An isoleucine, set among the cysteines of a glycine-rich loop, lay in the middle of this binding site. It belonged to our target, a 2Fe-2S ferredoxin-type domain-containing protein from Cyanophyceae, and facing it was a minibinder of 92 residues.

Here is the target sequence: MNKQHCIIYFPETDYQPIALEKHQQLSEHLTVENSPVLFGCRTGICGTCLVMIAGDIPPPSKEEQEILDIFASANKQARLACQVELTSDIEIRLCGEQK

And here is the starting binder: GVSAREGRRAFRVMIEYARDPESMSAEDFAREVLRILGVDPKTMSRREYSIKLHYLSMEVRKEFRRRGYSEREMREIMEHQFSLIADYLLRQ

Predicted starting complex, target first:
Amino acid sequence: MNKQHCIIYFPETDYQPIALEKHQQLSEHLTVENSPVLFGCRTGICGTCLVMIAGDIPPPSKEEQEILDIFASANKQARLACQVELTSDIEIRLCGEQK
Amino acid sequence: GVSAREGRRAFRVMIEYARDPESMSAEDFAREVLRILGVDPKTMSRREYSIKLHYLSMEVRKEFRRRGYSEREMREIMEHQFSLIADYLLRQ
């Protein structure tokens, strides 16, 4: 039985694409070794995992949106990567300060 | 936000803890960093201290880069230590 997989791309970086099963939490699979994303608290309160994501993924929760409104000012692609459930192929780009 | 001075002071505590994790408990480490930032979870909302943590992360990254730490060293230290600080805050 084949499970559906989604591919995570990291354009503008040296990191290779990662294939994960659909519905996986990014924070449980992305590490310092395989991604440029900095996961700190993994609870959405520290904002270290703020990135831009292109792809068809669930919208942010009310709590996440409150943080995004502070730090991402009108950036519709901004997400806290630790709060993202993988439901499609996505591209993750760092905000300038994450770099 | 977080001033460059606050960032440098917190950075020194972070490096001291990274070099000698037995020098203080994780809770004492978190308290010291929060004290430097003027964060008190009993009087600040989740929104307010999240702002502080985010700006701290920006200042600390600048310090790591200015002092020539590798990206890998910076990320390993920051991921561990920010998790300790967040865990402390969420238990309050």

Every structure and binding outcome that follows came from computation, and none was measured.

That isoleucine was the target's I45, and the binder's third and fourth helices met around it. The third helix also lay against a helical patch bearing the target's I70 and F71, while the fourth reached the target loop running from V32 to R42. Each mutant was made from the best binder so far, the incumbent, and compared with it.

The first mutant combined R47M and H54F, and predicted binding was greatly improved. The binder's arginine had rested on the target's I70, whereas methionine also reached E66 and I67. Phenylalanine gave up the histidine's hydrogen bond to the target's G47 backbone but lay against G47, L50 and F71. Nonpolar side chains plausibly suited this largely greasy patch, though neither mutation could take the credit alone. Both were carried forward.

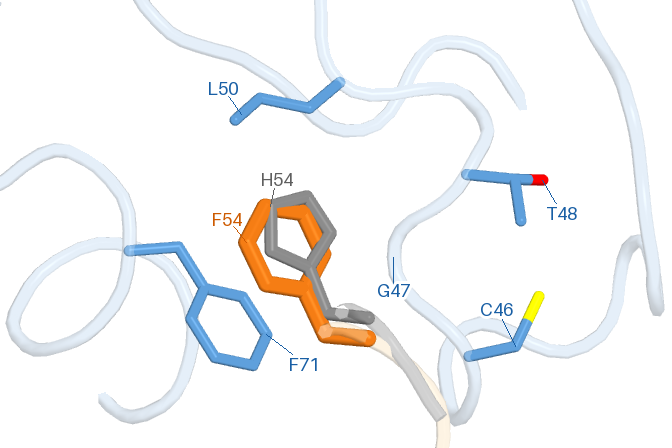
H54F is shown near the target's G47, L50 and F71, with the old side chain gray, the new one orange and target residues blue. The close-ups each come from a single predicted structure, whose polar contacts are dashed; some don't hold up in repeat predictions, and the text doesn't count them.

Next came S50R with K62R, a pair predicted to be helpful. Serine had touched the target's I45 and bonded to its backbone. Arginine still touched I45, added I67 and hydrogen-bonded to the backbones of G44 and E63, spanning the target's loop and helix. That bridge seemed the likelier explanation, since binder position 62 had no lasting contact before or after. This mutant became the incumbent.

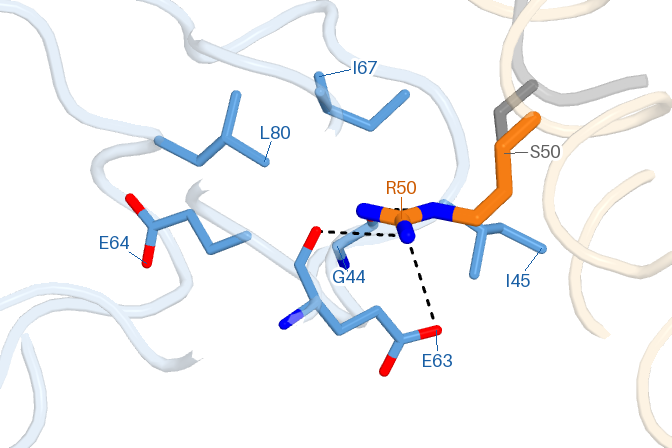
S50R is shown among the target's G44, I45, E63 and I67.

With R46K and M47R, predicted binding was essentially unchanged. Lysine preserved the salt bridge to the target's E63. Arginine at 47 gave up methionine's packing against the target's E66 and I67 and only grazed I70, while the binder's R62 paired with the target's E97, perhaps in compensation. The incumbent stayed.

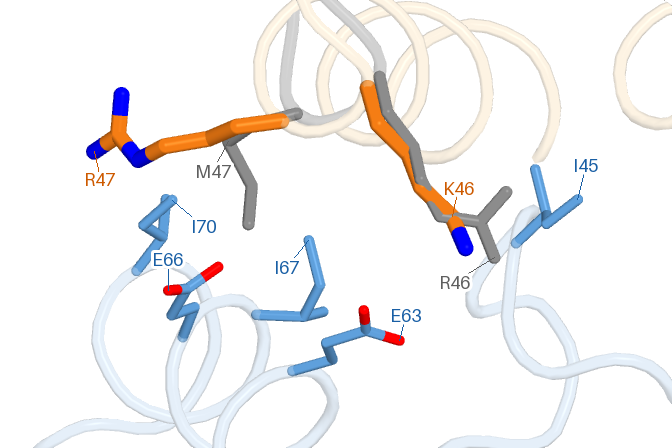
R46K and M47R appear beside the target's E63, E66, I67 and I70.

Pairing M47R with S57A reduced predicted binding. Position 47 again lost its hold on the target helix, and the binder's R62 again found the target's E97. Position 57 only brushed the target's C46 and T48 as either serine or alanine. The contacts did not explain why this mutant fared worse than the previous one, and it was dropped.

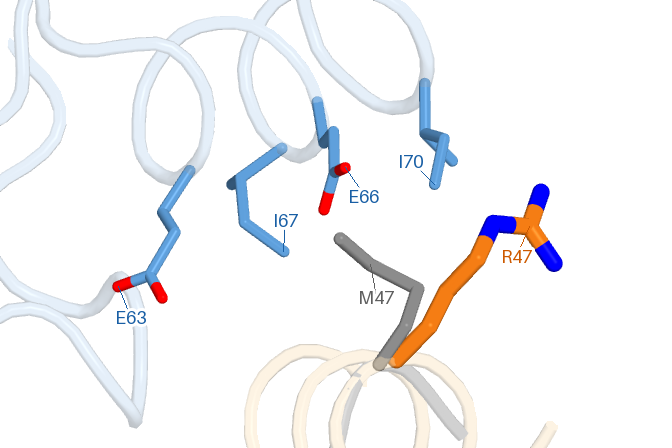
M47R appears opposite the target's E66, I67 and I70.

R50S together with F54S was predicted to be harmful. Serine at 50 retained only the packing against the target's I45. At 54, the ring had covered the target's G47, L50, I67 and F71, but serine reached just F71. Shortening both side chains probably left this region underfilled, despite new contacts from the binder's R46 and E79. Neither mutation was kept.

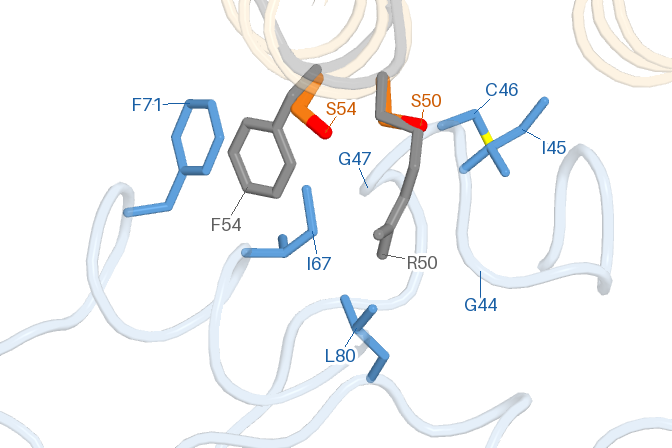
R50S and F54S are drawn with the target's I45, G47, I67 and F71.

The next mutant carried R65W and L89M, and its predicted binding was sharply reduced. The binder's R65 had hydrogen-bonded to the target's Q98 backbone, and its L89 had leaned on the target's I45. Neither replacement found a stable partner, and the binder's R61 also left Q98. With losses at two separate places, the blame could not be divided, and the incumbent remained.

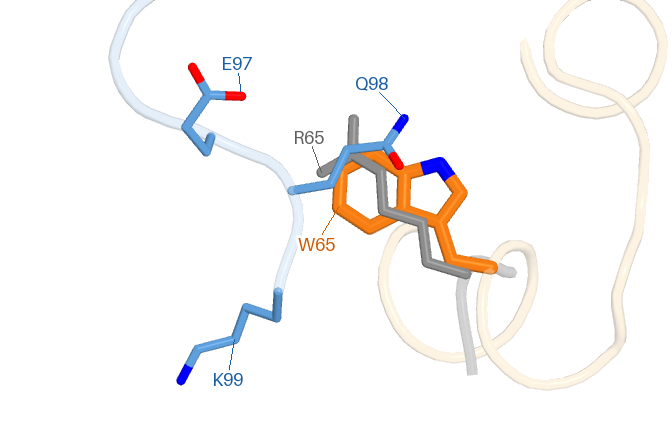
R65W is shown near the target's E97, Q98 and K99.

For F54W with Y55H, predicted binding was reduced. Tryptophan kept the phenylalanine's partners and added the target's L80, while histidine touched the target's F71 as tyrosine had. So the contacts offered no clear reason. The larger ring may have crowded the site, or histidine may have been too polar for it. The pair was set aside.

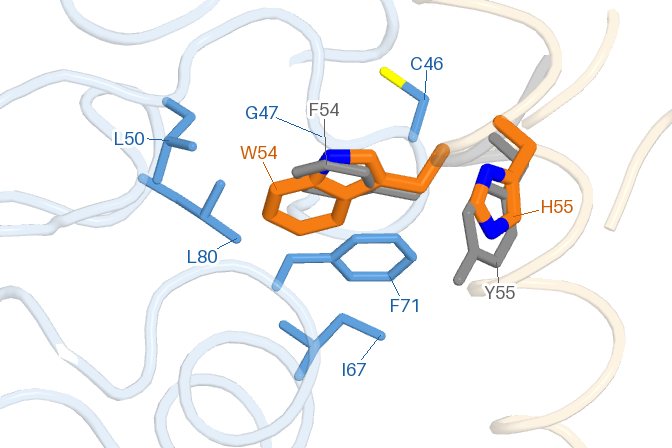
F54W and Y55H appear with the target's L50, I67, F71 and L80.

R50F and R75K were predicted to be very harmful together. Phenylalanine spread across the target's central loop and onto I67 and F71, but could not make arginine's hydrogen bonds. Lysine at 75 kept most contacts, losing the bond to the target's V37 backbone. The binder's I51, L53 and F82 each lost some packing too, suggesting that the interface had shifted. The incumbent held.

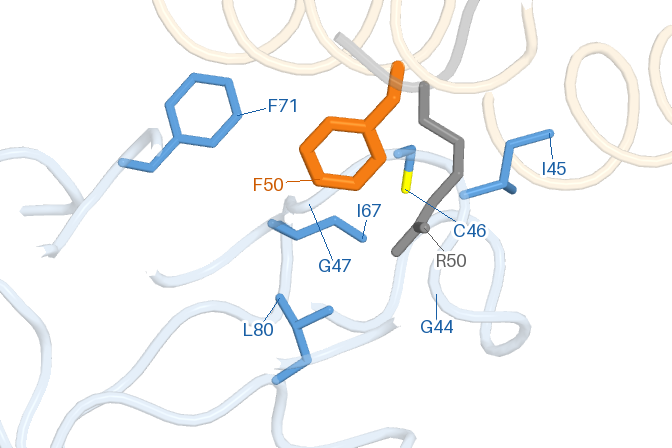
R50F is drawn among the target's G44, I45, C46, G47, I67 and F71.

Then came R50S with E76L, and predicted binding was reduced. Leucine settled against the target's V32, which glutamate had hardly reached. Serine, however, engaged only the target's I45, abandoning G44, E63 and I67. The added nonpolar contact apparently did not make up for the missing bridge, and this mutant went no further.

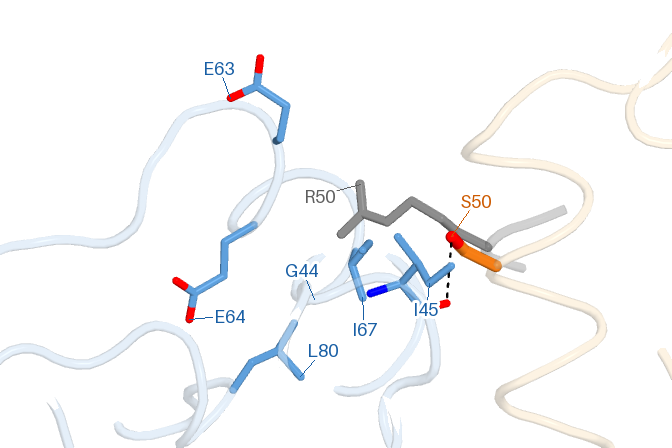
R50S is shown beside the target's G44, I45, E63 and I67.

R72K with M78A was predicted to be harmful. Lysine maintained the salt bridge to the target's E33 but lost arginine's packing against V32. Alanine only skimmed the target's L38, where methionine had rested. Both mutations thinned the fourth helix's cover of this loop, a plausible cause of the decline, and neither was retained.

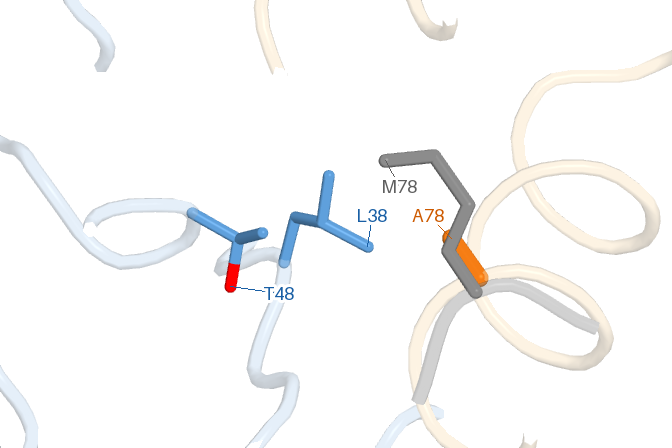
M78A appears with the target's L38 and T48.

Combining R50M and R65Q left predicted binding about the same. Methionine lacked arginine's hydrogen bonds, yet still stretched from the target's I45 to E63 and I67. Glutamine lost the bond to the target's Q98 and merely brushed K99, while the binder's E79 gained contacts with the target's L38 and F39. This suggested that a long, flexible chain at 50 could serve without a charge. The incumbent kept its place.

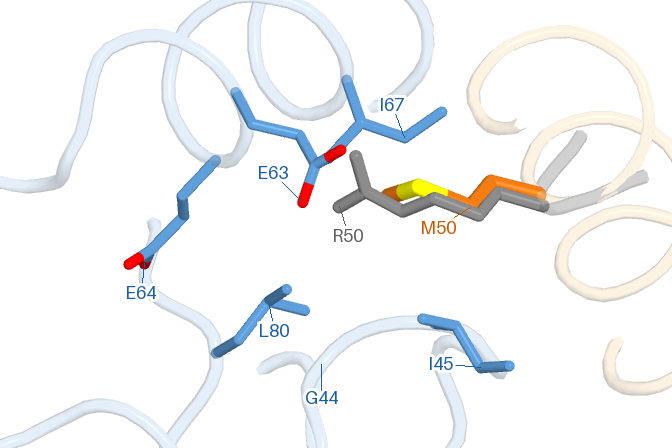
R50M is shown with the target's I45, E63 and I67.

When Y55L was joined by R72E, predicted binding was reduced. Leucine still lay against the target's F71, but glutamate at 72 lost both the packing on the target's V32 and the salt bridge to E33. Repulsion between the acidic side chains was a reasonable inference, though losing the ring at 55 might also have mattered. The mutant was discarded.

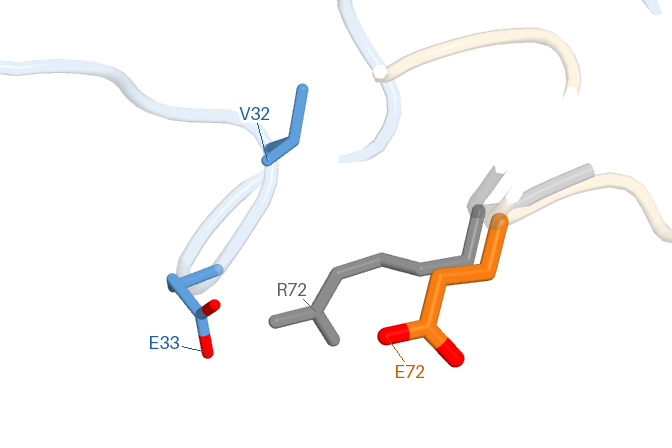
R72E is drawn near the target's V32 and E33.

Y55W with R75E greatly reduced predicted binding. Tryptophan preserved the contact with the target's F71. The binder's R75 had hydrogen-bonded to the target's Y15 and to the backbones of S35 and V37, and glutamate lost all of those bonds, keeping only the packing against V32 and L38. A carboxylate cannot donate hydrogen bonds to backbone carbonyls, which probably contributed, although the binder's R50, L53 and R61 also lost contacts. The incumbent stood.

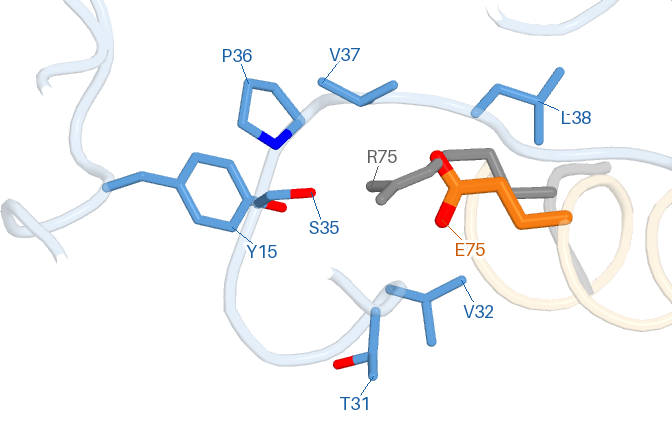
R75E appears among the target's Y15, V32, S35, V37 and L38.

The mutant bearing I51L and R61G had much reduced predicted binding. Leucine met the target's I70 and F71 just as isoleucine had, but glycine removed the side chain that had lain against the target's L38 and Q98. Glycine also tends to destabilize helices, so the cost may have been partly in the binder's own fold. An effect of leucine's different shape could not be excluded, and both mutations were dropped.

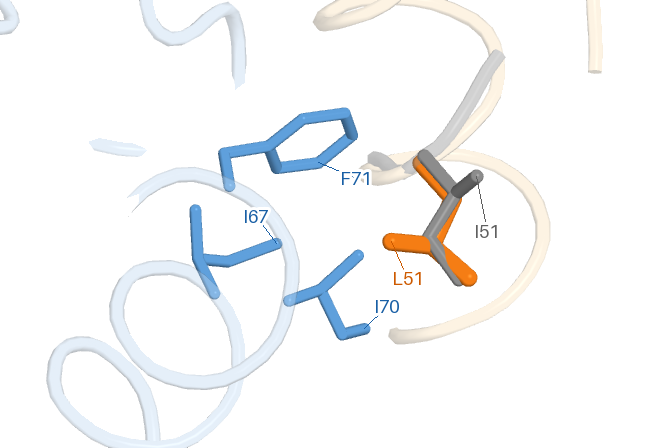
I51L is shown facing the target's I67, I70 and F71.

R50L and R65L together were predicted to be strongly harmful. Leucine at 50 touched only the target's I45, and leucine at 65 lost the bond to the target's Q98. Unlike arginine or methionine, the shorter, branched chain at 50 did not extend to the target helix. That might explain the direction of the result, though hardly its size, since the serine mutants had suffered less. Nothing was carried forward.

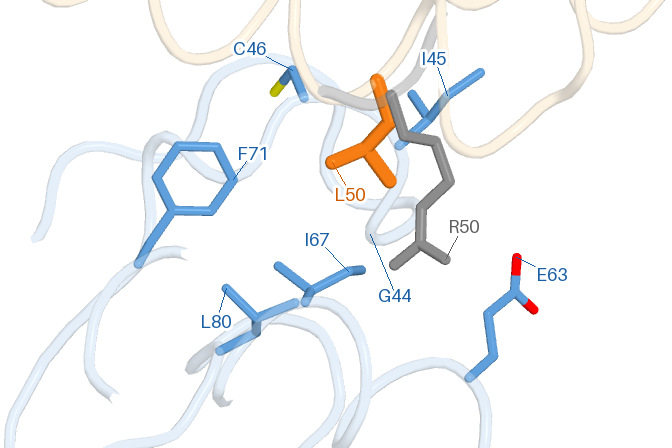
R50L is drawn with the target's G44, I45, E63 and I67.

With R65V and F82V, predicted binding was reduced. The binder's F82 had covered the target's G40, C46 and T48, and valine no longer reached T48, although the binder's S57 gained a hydrogen bond there. Binder positions 61 and 65 both lost touch with the target's Q98. Thinner packing over the cysteine loop was one possible cause, and the incumbent stayed.

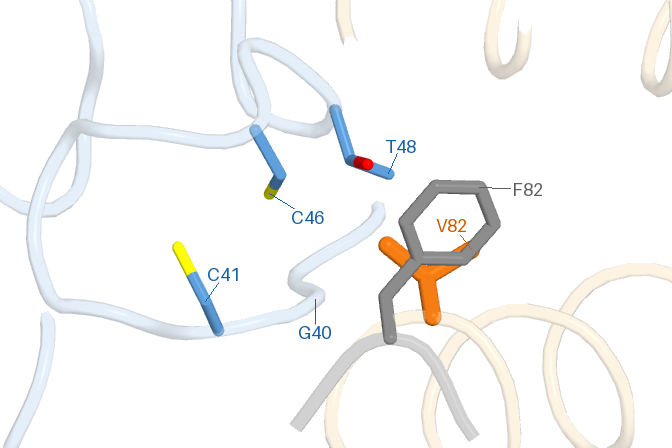
F82V appears beside the target's G40, C41, C46 and T48.

L53F was then paired with R65P, and predicted binding was improved. Phenylalanine lay on the target's I45 and C46, as leucine had, while proline gave up the bond to the target's Q98. The contacts alone did not explain the gain, though the broader ring may have covered the loop more snugly. The bond from binder position 65 was evidently dispensable here, a caution against blaming earlier declines on its loss. Both mutations were kept.

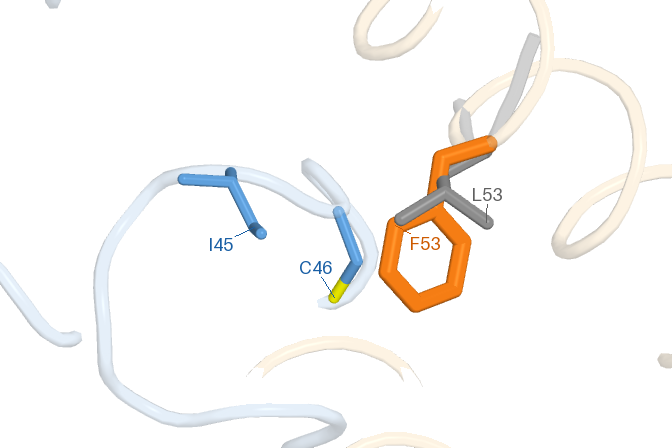
L53F is shown against the target's I45 and C46.

That mutant was the best design overall, carrying R47M, S50R, L53F, H54F, K62R and R65P. Its predicted binding was greatly improved over the start, and its interface was modelled with confidence.

Here is its sequence: GVSAREGRRAFRVMIEYARDPESMSAEDFAREVLRILGVDPKTMSRMEYRIKFFYLSMEVRREFPRRGYSEREMREIMEHQFSLIADYLLRQ

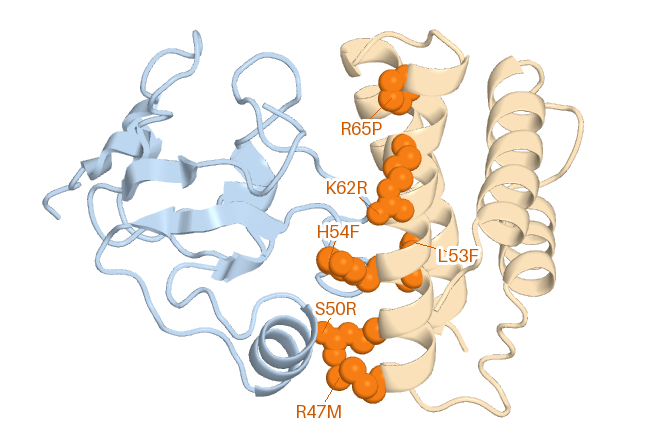
The whole final complex is shown with the target pale blue, the binder pale orange and the side chains that differ from the start as orange spheres.

So what did this target want? Because mutations came in pairs, the lessons for single positions remained inferences. At the centre, the predictions favored nonpolar cover for the target's I45 and C46, supplied by the binder's F53, F82, A86, L89 and L90. Over the target's I67, I70 and F71, they favored the binder's hydrophobic and aromatic set of M47, I51, F54 and Y55. Between those patches, binder position 50 did best with a long, flexible chain, either arginine or methionine.

Along the target's loop from V32 to L38, the predictions favored arginine at binder position 75 to donate hydrogen bonds to the backbone, with the binder's R61 and M78 lying against L38. Around the rim, the best design kept complementary charges, with the binder's R46, R72 and E79 opposite the target's E63, E33 and R42, respectively. Binder positions 62 and 65 needed no lasting contact.

The predictions argued against acidic residues at binder positions 72 and 75, against shrinking 54, 61, 78 or 82, and against serine, leucine or phenylalanine at 50. Nor was bulk enough, for larger rings at 50 and 54 touched more of the target in mutants whose predicted binding still fell.